Nanobody replacements against an FCB group antitoxin

The target is an antitoxin from the FCB group: MTWTDHIIADPGTLGGKPVVKGTRLAVDFLLGLLAEGWTREQLRQEYPQLTEDALRAVFAYAAEVLHDQTLLPVRPGVA

The starting nanobody, numbered sequentially rather than by an antibody scheme: QVQLQESGGGLVQAGGSLRLSCAASGGSGVLATMGWFRQAPGKEREFVAASRRLYGSTYYADSVRGRFTISRDNAKNTVYLEMNSLKPEDTAVYYCAAERYDDNDYLLESNVDFWGQGTQVTVSS

This is the structural model for those sequences.
Amino acid sequence: MTWTDHIIADPGTLGGKPVVKGTRLAVDFLLGLLAEGWTREQLRQEYPQLTEDALRAVFAYAAEVLHDQTLLPVRPGVA
Amino acid sequence: QVQLQESGGGLVQAGGSLRLSCAASGGSGVLATMGWFRQAPGKEREFVAASRRLYGSTYYADSVRGRFTISRDNAKNTVYLEMNSLKPEDTAVYYCAAERYDDNDYLLESNVDFWGQGTQVTVSS
């Protein structure tokens, strides 16, 4: 399974930010709830349209985004 | 079904302050954006302020910027509006509004999923 099956960005949906396909669930919003300490179970209960595969795709997408960002210069050393 | 309950409205003299509260209850409870609209007699309902859960962003209508402060307590599902330096033109029914899903737009009226019943704010000269 690849995240491309579950995550889309469509200009007509939530201003074009990445969402779970077929939903209004933005990737950054879901990650924000997880950062607040929400569990996967709480997310799935709150959003029944969020399948386990879709949630895994959210993480896979985020990992790919971070991979591309690591190609940018990282400040060497401190300060 | 989410229900929004406003409180804190009332009568105040120009230059005074009021604090509005809006608590959400009933239903799942996650509200991506909460905020306030107001409607003065004979006017269209207008946006006042919004507090977005993601990033903690806040947004204000130009007419209230610098005088009103919005905040929210996610644990209580409650949004607050601190209204200072009140003017007679702030007289209106203030409506709590909420969106269930996060988007890049501020609390657009057409995207509001839940409305409160409104609380009257009257500013006397």

All structures here, and all verdicts on whether binding gains, loses or holds, are computed rather than measured.

Q: Binder Val30, in CDR1, lies against target Phe29, Trp38 and Glu46. What does valine 30 to isoleucine do?

A: Predicted affinity rises, and this mutant becomes the parent sequence. Ile30 touches target Leu33, Trp38, Glu46 and Tyr47, so its extra carbon probably fills this largely hydrophobic patch better.

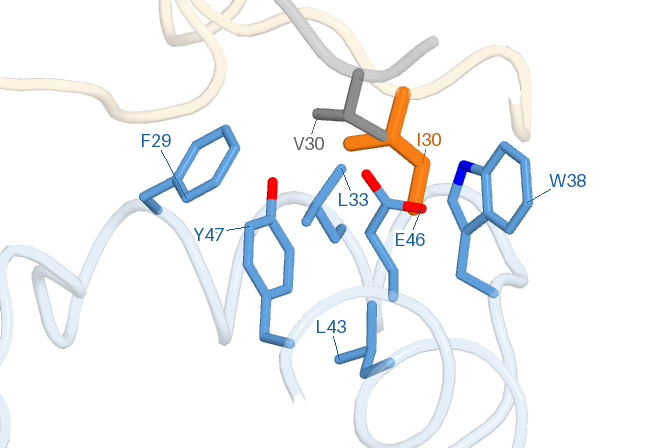
Valine 30 to isoleucine, with the old side chain gray, the new one orange, and target residues including Leu33, Trp38 and Tyr47 blue. Each close-up shows one of several predicted models, with close polar atoms joined by dashes; the description keeps to bonds found in a majority of the models.

Q: Binder Leu54, in CDR2, touches target Asp28, while Asp105, in CDR3, has no lasting contact. What about leucine 54 to isoleucine with aspartate 105 to valine?

A: Predicted affinity is about unchanged, so the parent sequence stays. Ile54 meets target Phe29 and Gly32 instead, apparently an even trade, and Val105 finds no steady partner.

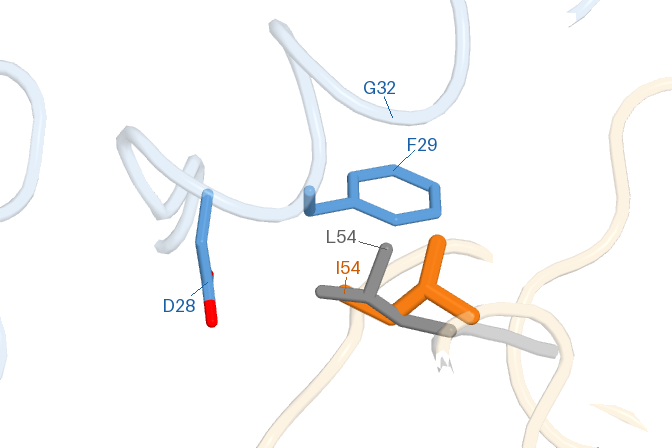
Leucine 54 to isoleucine beside target Asp28, Phe29 and Gly32.

Q: In the binder's CDR3, Arg100 salt-bridges target Glu46, and Asp102 salt-bridges target Lys17 near Asp28. How does arginine 100 to lysine fare with aspartate 102 to tyrosine?

A: The mutant ranks worse. Lys100 keeps arginine's contacts, while Tyr102 rests against target Lys17, Ala26 and Phe29 without the salt bridge. Tyrosine may be too bulky, but either replacement could be responsible.

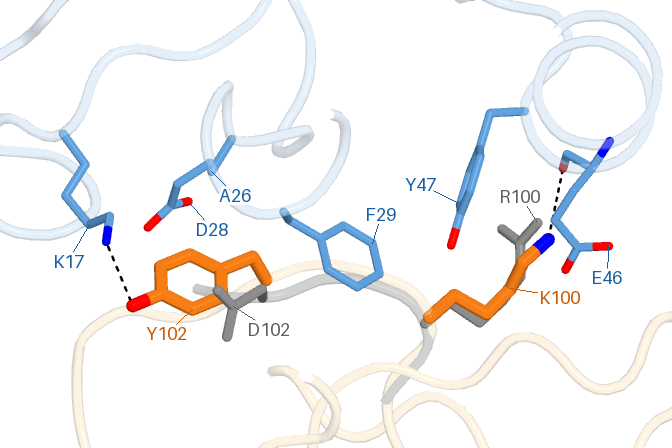
Arginine 100 to lysine and aspartate 102 to tyrosine, with target Lys17, Phe29 and Glu46.

Q: Binder Gly29 grazes target Trp38, and binder Arg100 hydrogen-bonds to target Glu46 and Tyr47. What follows glycine 29 to alanine with arginine 100 to valine?

A: Predicted affinity falls sharply, and no reliable binding position emerges. Valine cannot form arginine's salt bridge, a plausible cause, though losing glycine's flexibility may also matter.

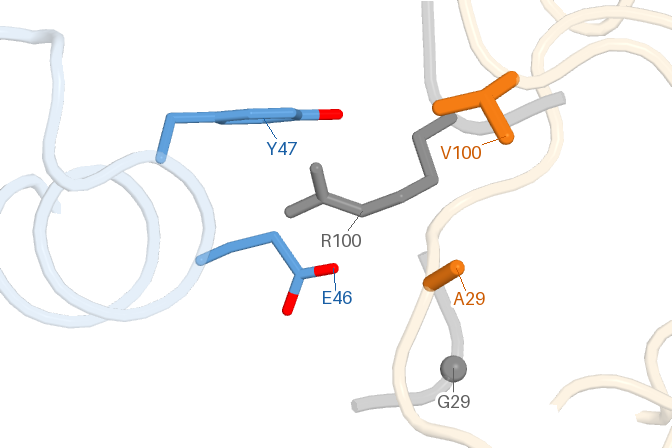
Glycine 29 to alanine and arginine 100 to valine, with target Glu46 and Tyr47.

Q: Binder Asp102 sits near both Lys17 and Asp28 of the target, and binder Asn104 brushes target Leu14. What about aspartate 102 to asparagine with asparagine 104 to serine?

A: The modelled interaction gets stronger, and both replacements are kept. Asn102 hydrogen-bonds to target Lys17 and touches Leu14 and Ala26, while Ser104 has no steady contact. The neutral amide probably avoids repulsion from target Asp28, though its effect is not isolated.

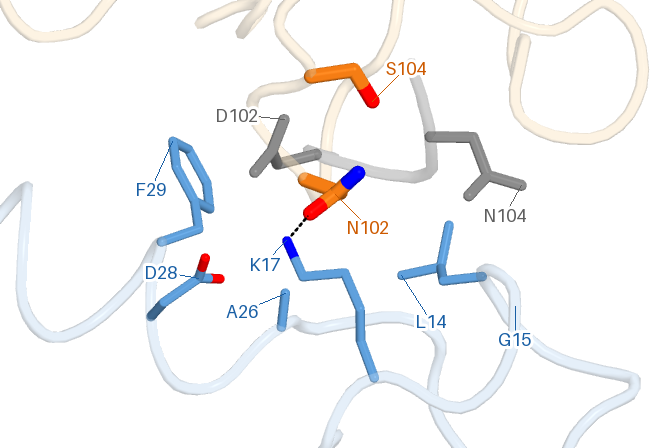
Aspartate 102 to asparagine and asparagine 104 to serine, with target Leu14, Lys17 and Asp28.

Q: In the binder's CDR3, Asp103 touches target Phe29, and Asn111 contacts target Leu14 and Arg24. What comes of aspartate 103 to phenylalanine with asparagine 111 to aspartate?

A: Predicted affinity is far lower. The complex cannot be modelled with confidence, so no contacts explain the loss.

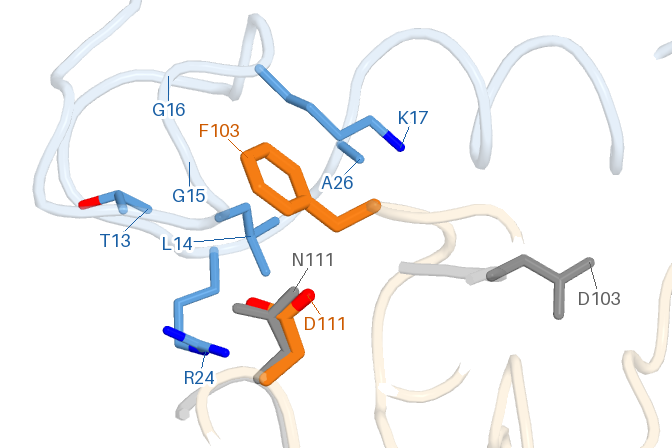
Aspartate 103 to phenylalanine and asparagine 111 to aspartate, overlaid on the parent's pose near target Leu14, Lys17 and Arg24.

Q: Binder Asn102 hydrogen-bonds to target Lys17, and binder Asn111 leans on target Leu14. What about asparagine 102 to glutamine with asparagine 111 to tyrosine?

A: This mutant ranks far worse. Tyr111 preserves the old contacts, but Gln102 loses the hydrogen bond and only skims the target, suggesting that the longer amide fits poorly.

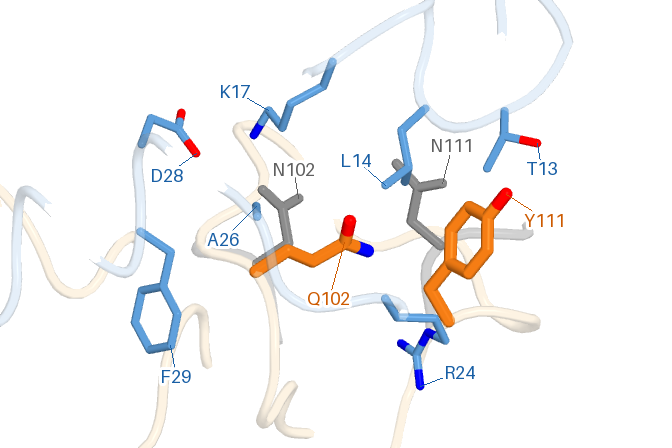
Asparagine 102 to glutamine and asparagine 111 to tyrosine, with target Leu14, Lys17 and Arg24.

Q: Binder Leu54 now rests on target Phe29, Gly32 and Glu36. What does leucine 54 to isoleucine do alone?

A: Predicted affinity falls. Ile54 exchanges target Phe29 for Leu33, so branching nearer the backbone may fit less well in this parent sequence.

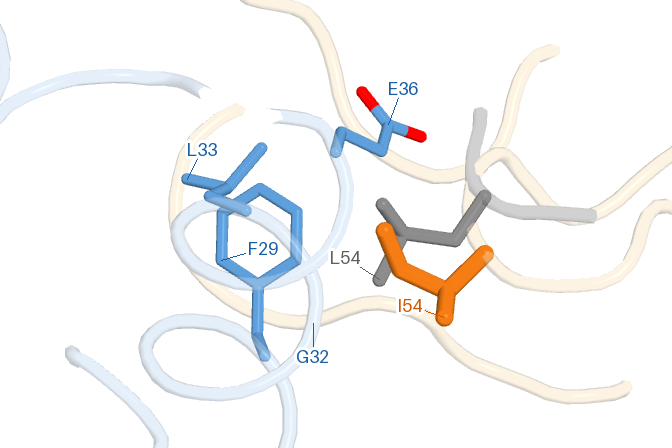
Leucine 54 to isoleucine beside target Phe29, Gly32, Leu33 and Glu36.

Q: Binder Leu108, in CDR3, makes no persistent target contact. What happens with leucine 108 to arginine?

A: The modelled interaction gets weaker. Arg108 has no steady partner either, so the contacts leave this unexplained.

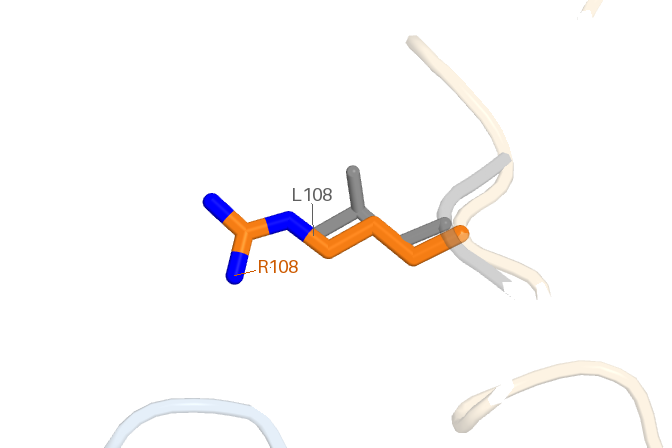
Leucine 108 to arginine, with no target residue close enough to draw.

Q: Binder Leu54 covers Phe29, Gly32 and Glu36 on a target helix. What about leucine 54 to glycine?

A: Predicted affinity falls steeply, and the binder's placement becomes uncertain. Removing the side chain probably leaves the helix uncovered and may loosen CDR2.

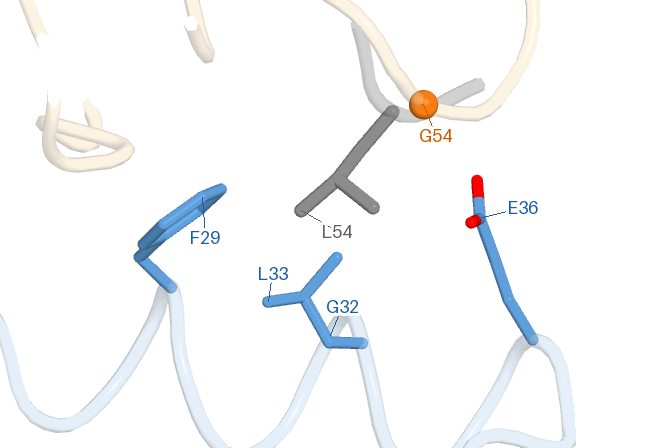
Leucine 54 to glycine, overlaid on the parent's pose beside target Phe29, Gly32 and Glu36.

Q: Binder Arg100 pairs with target Glu46, and binder Asn102 touches target Leu14, Lys17 and Ala26. How does arginine 100 to methionine fare with asparagine 102 to serine?

A: The pair ranks far worse. Met100 holds target Tyr47 but loses Glu46, while Ser102 keeps target Leu14 and Lys17 but loses Ala26. The missing salt bridge is the likelier cause, although both may contribute.

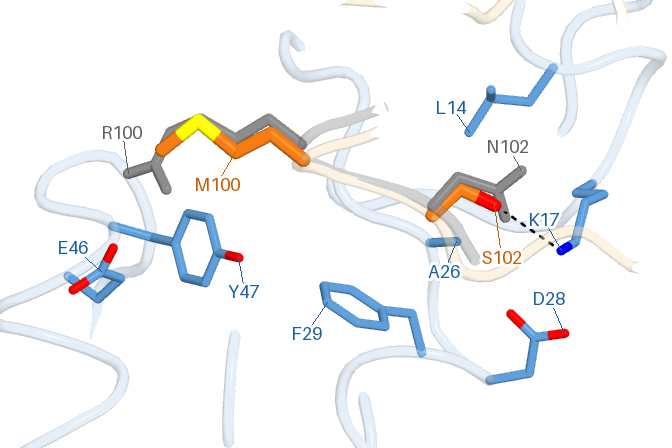
Arginine 100 to methionine and asparagine 102 to serine, with target Lys17, Ala26, Glu46 and Tyr47.

Q: Binder Arg53, in CDR2, salt-bridges target Glu36, and binder Asn102 bonds to target Lys17. What follows arginine 53 to methionine with asparagine 102 to tryptophan?

A: Predicted affinity is much lower, with no dependable model of the complex. Tryptophan may be too large for asparagine's site, but the two effects cannot be separated.

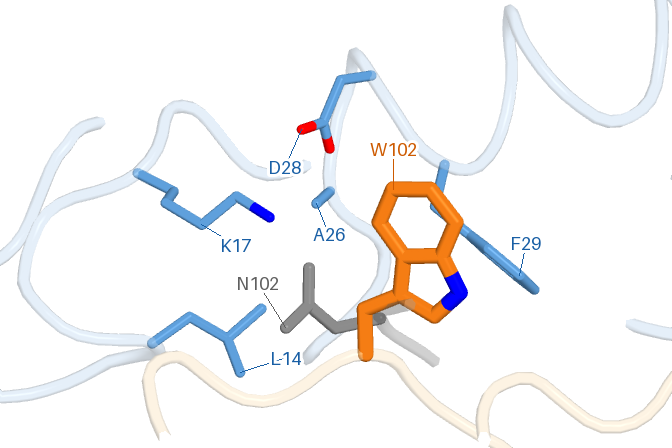
Asparagine 102 to tryptophan among target Leu14, Lys17 and Ala26.

Q: Binder Arg53 pairs with target Glu36, and binder Leu54 meets target Phe29, Gly32 and Glu36. What about arginine 53 to tyrosine with leucine 54 to isoleucine?

A: Predicted affinity is higher, and both enter the parent sequence. Tyr53 lies against target Leu33 and Trp38, while Ile54 spans target Phe29, Gly32, Leu33 and Glu36. Since Ile54 alone ranks worse, the gain points to tyrosine, whose ring may cover enough hydrophobic surface to outweigh the lost salt bridge.

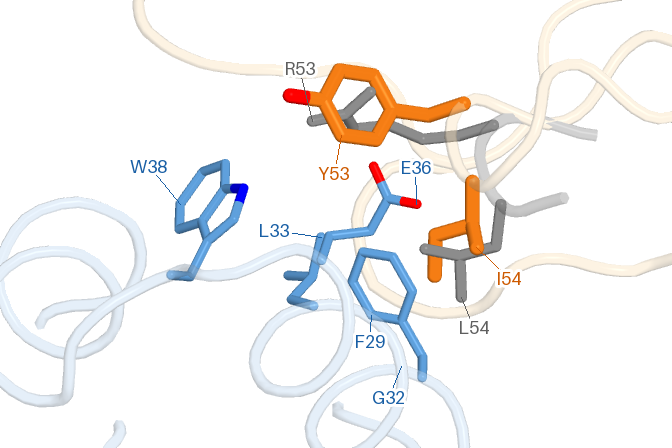
Arginine 53 to tyrosine and leucine 54 to isoleucine, with target Leu33, Glu36 and Trp38.

Q: Binder Asn102 hydrogen-bonds to target Lys17, while binder Asp105 lacks a steady partner. What comes of asparagine 102 to aspartate with aspartate 105 to valine?

A: The modelled interaction gets much weaker. Asp102 regains its salt bridge to target Lys17 but faces the like charge of Asp28, and binder Arg100 loses its hydrogen bonds to target Tyr47 and the Glu46 backbone. Val105 appears earlier in a neutral mutant, so the charge at 102 is the likelier cause.

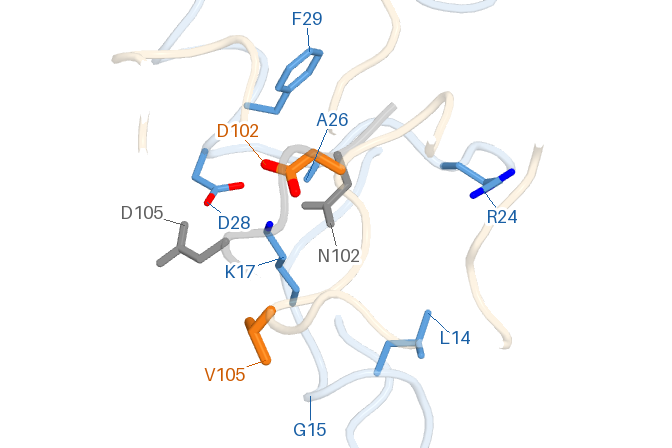
Asparagine 102 to aspartate and aspartate 105 to valine, with target Lys17, Asp28 and Phe29.

Q: In the binder's CDR3, Asp103 touches target Phe29 near Asp28, and Asp113 salt-bridges target Arg24. What about aspartate 103 to phenylalanine with aspartate 113 to tryptophan?

A: It ranks far worse, and the binder cannot be placed reliably. Losing the salt bridge may matter, and since both Phe103 mutants fare badly, that ring is also suspect.

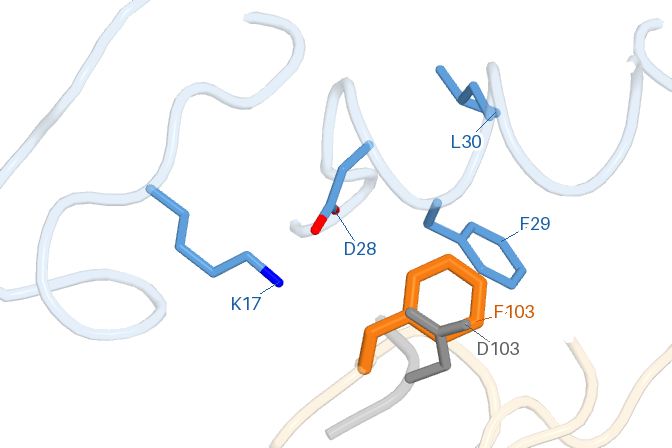
Aspartate 103 to phenylalanine near target Lys17, Asp28 and Phe29.

Q: Binder Ser28, in CDR1, just reaches target Glu46, and binder Ile54 lies along the target helix from Phe29 to Glu36. What follows serine 28 to glutamate with isoleucine 54 to leucine?

A: Predicted affinity holds about level, and the parent sequence stays. Glu28 remains peripheral and Leu54 touches the same residues as isoleucine, suggesting that either isomer serves beside binder Tyr53.

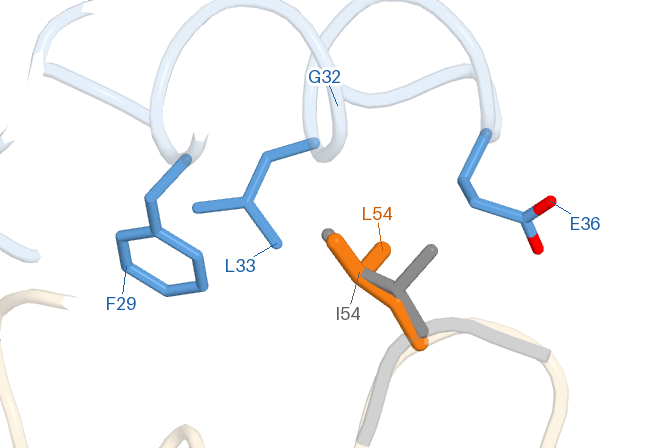
Isoleucine 54 to leucine beside target Phe29, Gly32, Leu33 and Glu36.

Q: Binder Gly29 grazes target Glu46, and binder Tyr101, in CDR3, nestles against target Arg24, Leu25 and Tyr47. How does glycine 29 to tyrosine fare with tyrosine 101 to methionine?

A: Predicted affinity falls greatly. Both positions keep their partners, so the contacts do not explain it. The ring's shape at 101 or glycine's flexibility at 29 may matter.

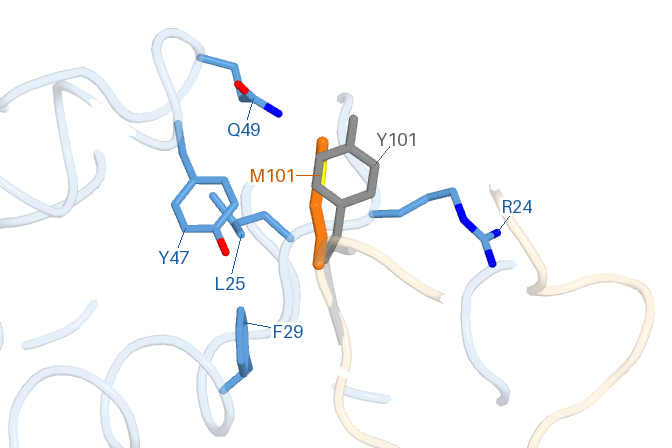
Tyrosine 101 to methionine among target Arg24, Leu25 and Tyr47.

Q: Binder Tyr55, in CDR2, leans on target Glu36, and binder Asp113 pairs with target Arg24. What about tyrosine 55 to leucine with aspartate 113 to isoleucine?

A: The modelled interaction is far weaker, with no trustworthy arrangement of the chains. Losing the aromatic contact, the salt bridge or both could account for it.

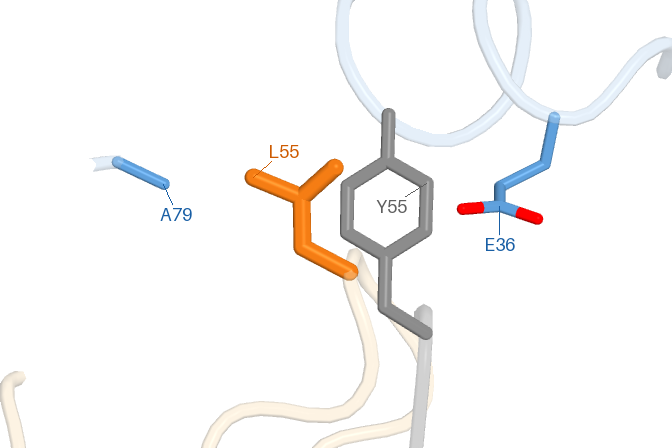
Tyrosine 55 to leucine near target Glu36 and Ala79.

Q: Binder Ile54 sits over target Gly32 and its neighbours, and binder Tyr101 meets target Arg24, Leu25 and Tyr47. What comes of isoleucine 54 to tyrosine with tyrosine 101 to arginine?

A: The mutant ranks far worse and has no clear binding position. Arg101 might be repelled by target Arg24, and Tyr54 might crowd the helix.

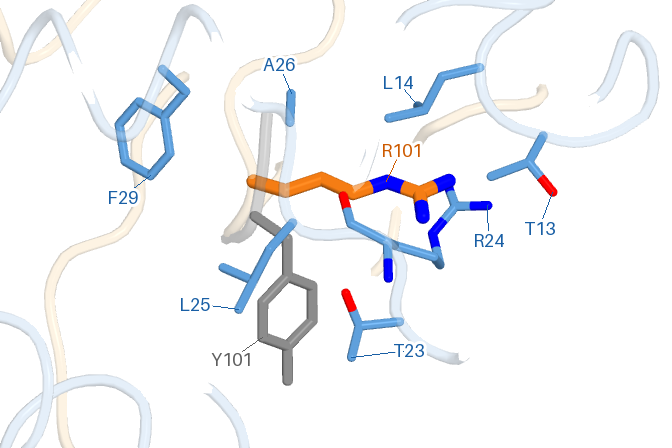
Tyrosine 101 to arginine, overlaid on the parent's pose near target Arg24, Leu25 and Ala26.

The best design carries valine 30 to isoleucine, arginine 53 to tyrosine, leucine 54 to isoleucine, aspartate 102 to asparagine and asparagine 104 to serine. Its predicted affinity is far higher than the starting nanobody's, and its interface is modelled with moderate confidence.

Its sequence: QVQLQESGGGLVQAGGSLRLSCAASGGSGILATMGWFRQAPGKEREFVAASRYIYGSTYYADSVRGRFTISRDNAKNTVYLEMNSLKPEDTAVYYCAAERYNDSDYLLESNVDFWGQGTQVTVSS

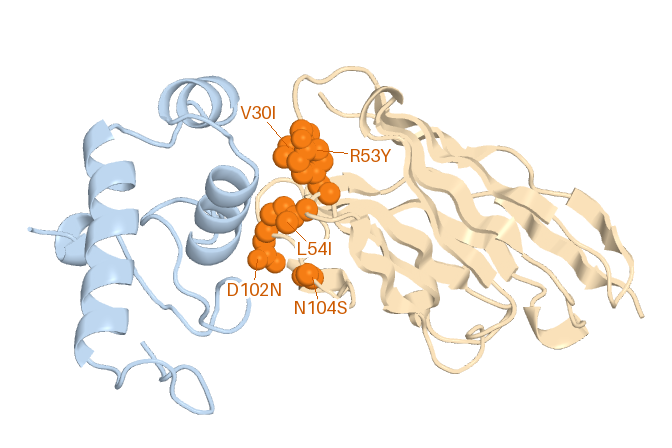
The whole final complex, with the target pale blue, the binder pale orange and side chains that differ from the start as orange spheres.

Against the target's Phe29, Leu33 and Trp38 surface, the predictions favor hydrophobic binder side chains: isoleucine at 30, tyrosine at 53 and, beside that tyrosine, isoleucine or leucine at 54. In CDR3 they favor a small neutral amide at 102, which can bond to target Lys17 without repelling Asp28. They also favor keeping binder Arg100 for target Glu46, Tyr101 for target Arg24, Leu25 and Tyr47, and Asp113 for target Arg24, although the evidence at these CDR3 positions comes from paired replacements.

The predictions disfavor glycine at binder position 54 and arginine at 108. Less certainly, they argue against an uncharged residue at 100, a larger or negative one at 102, phenylalanine at 103 and the loss of binder Gly29.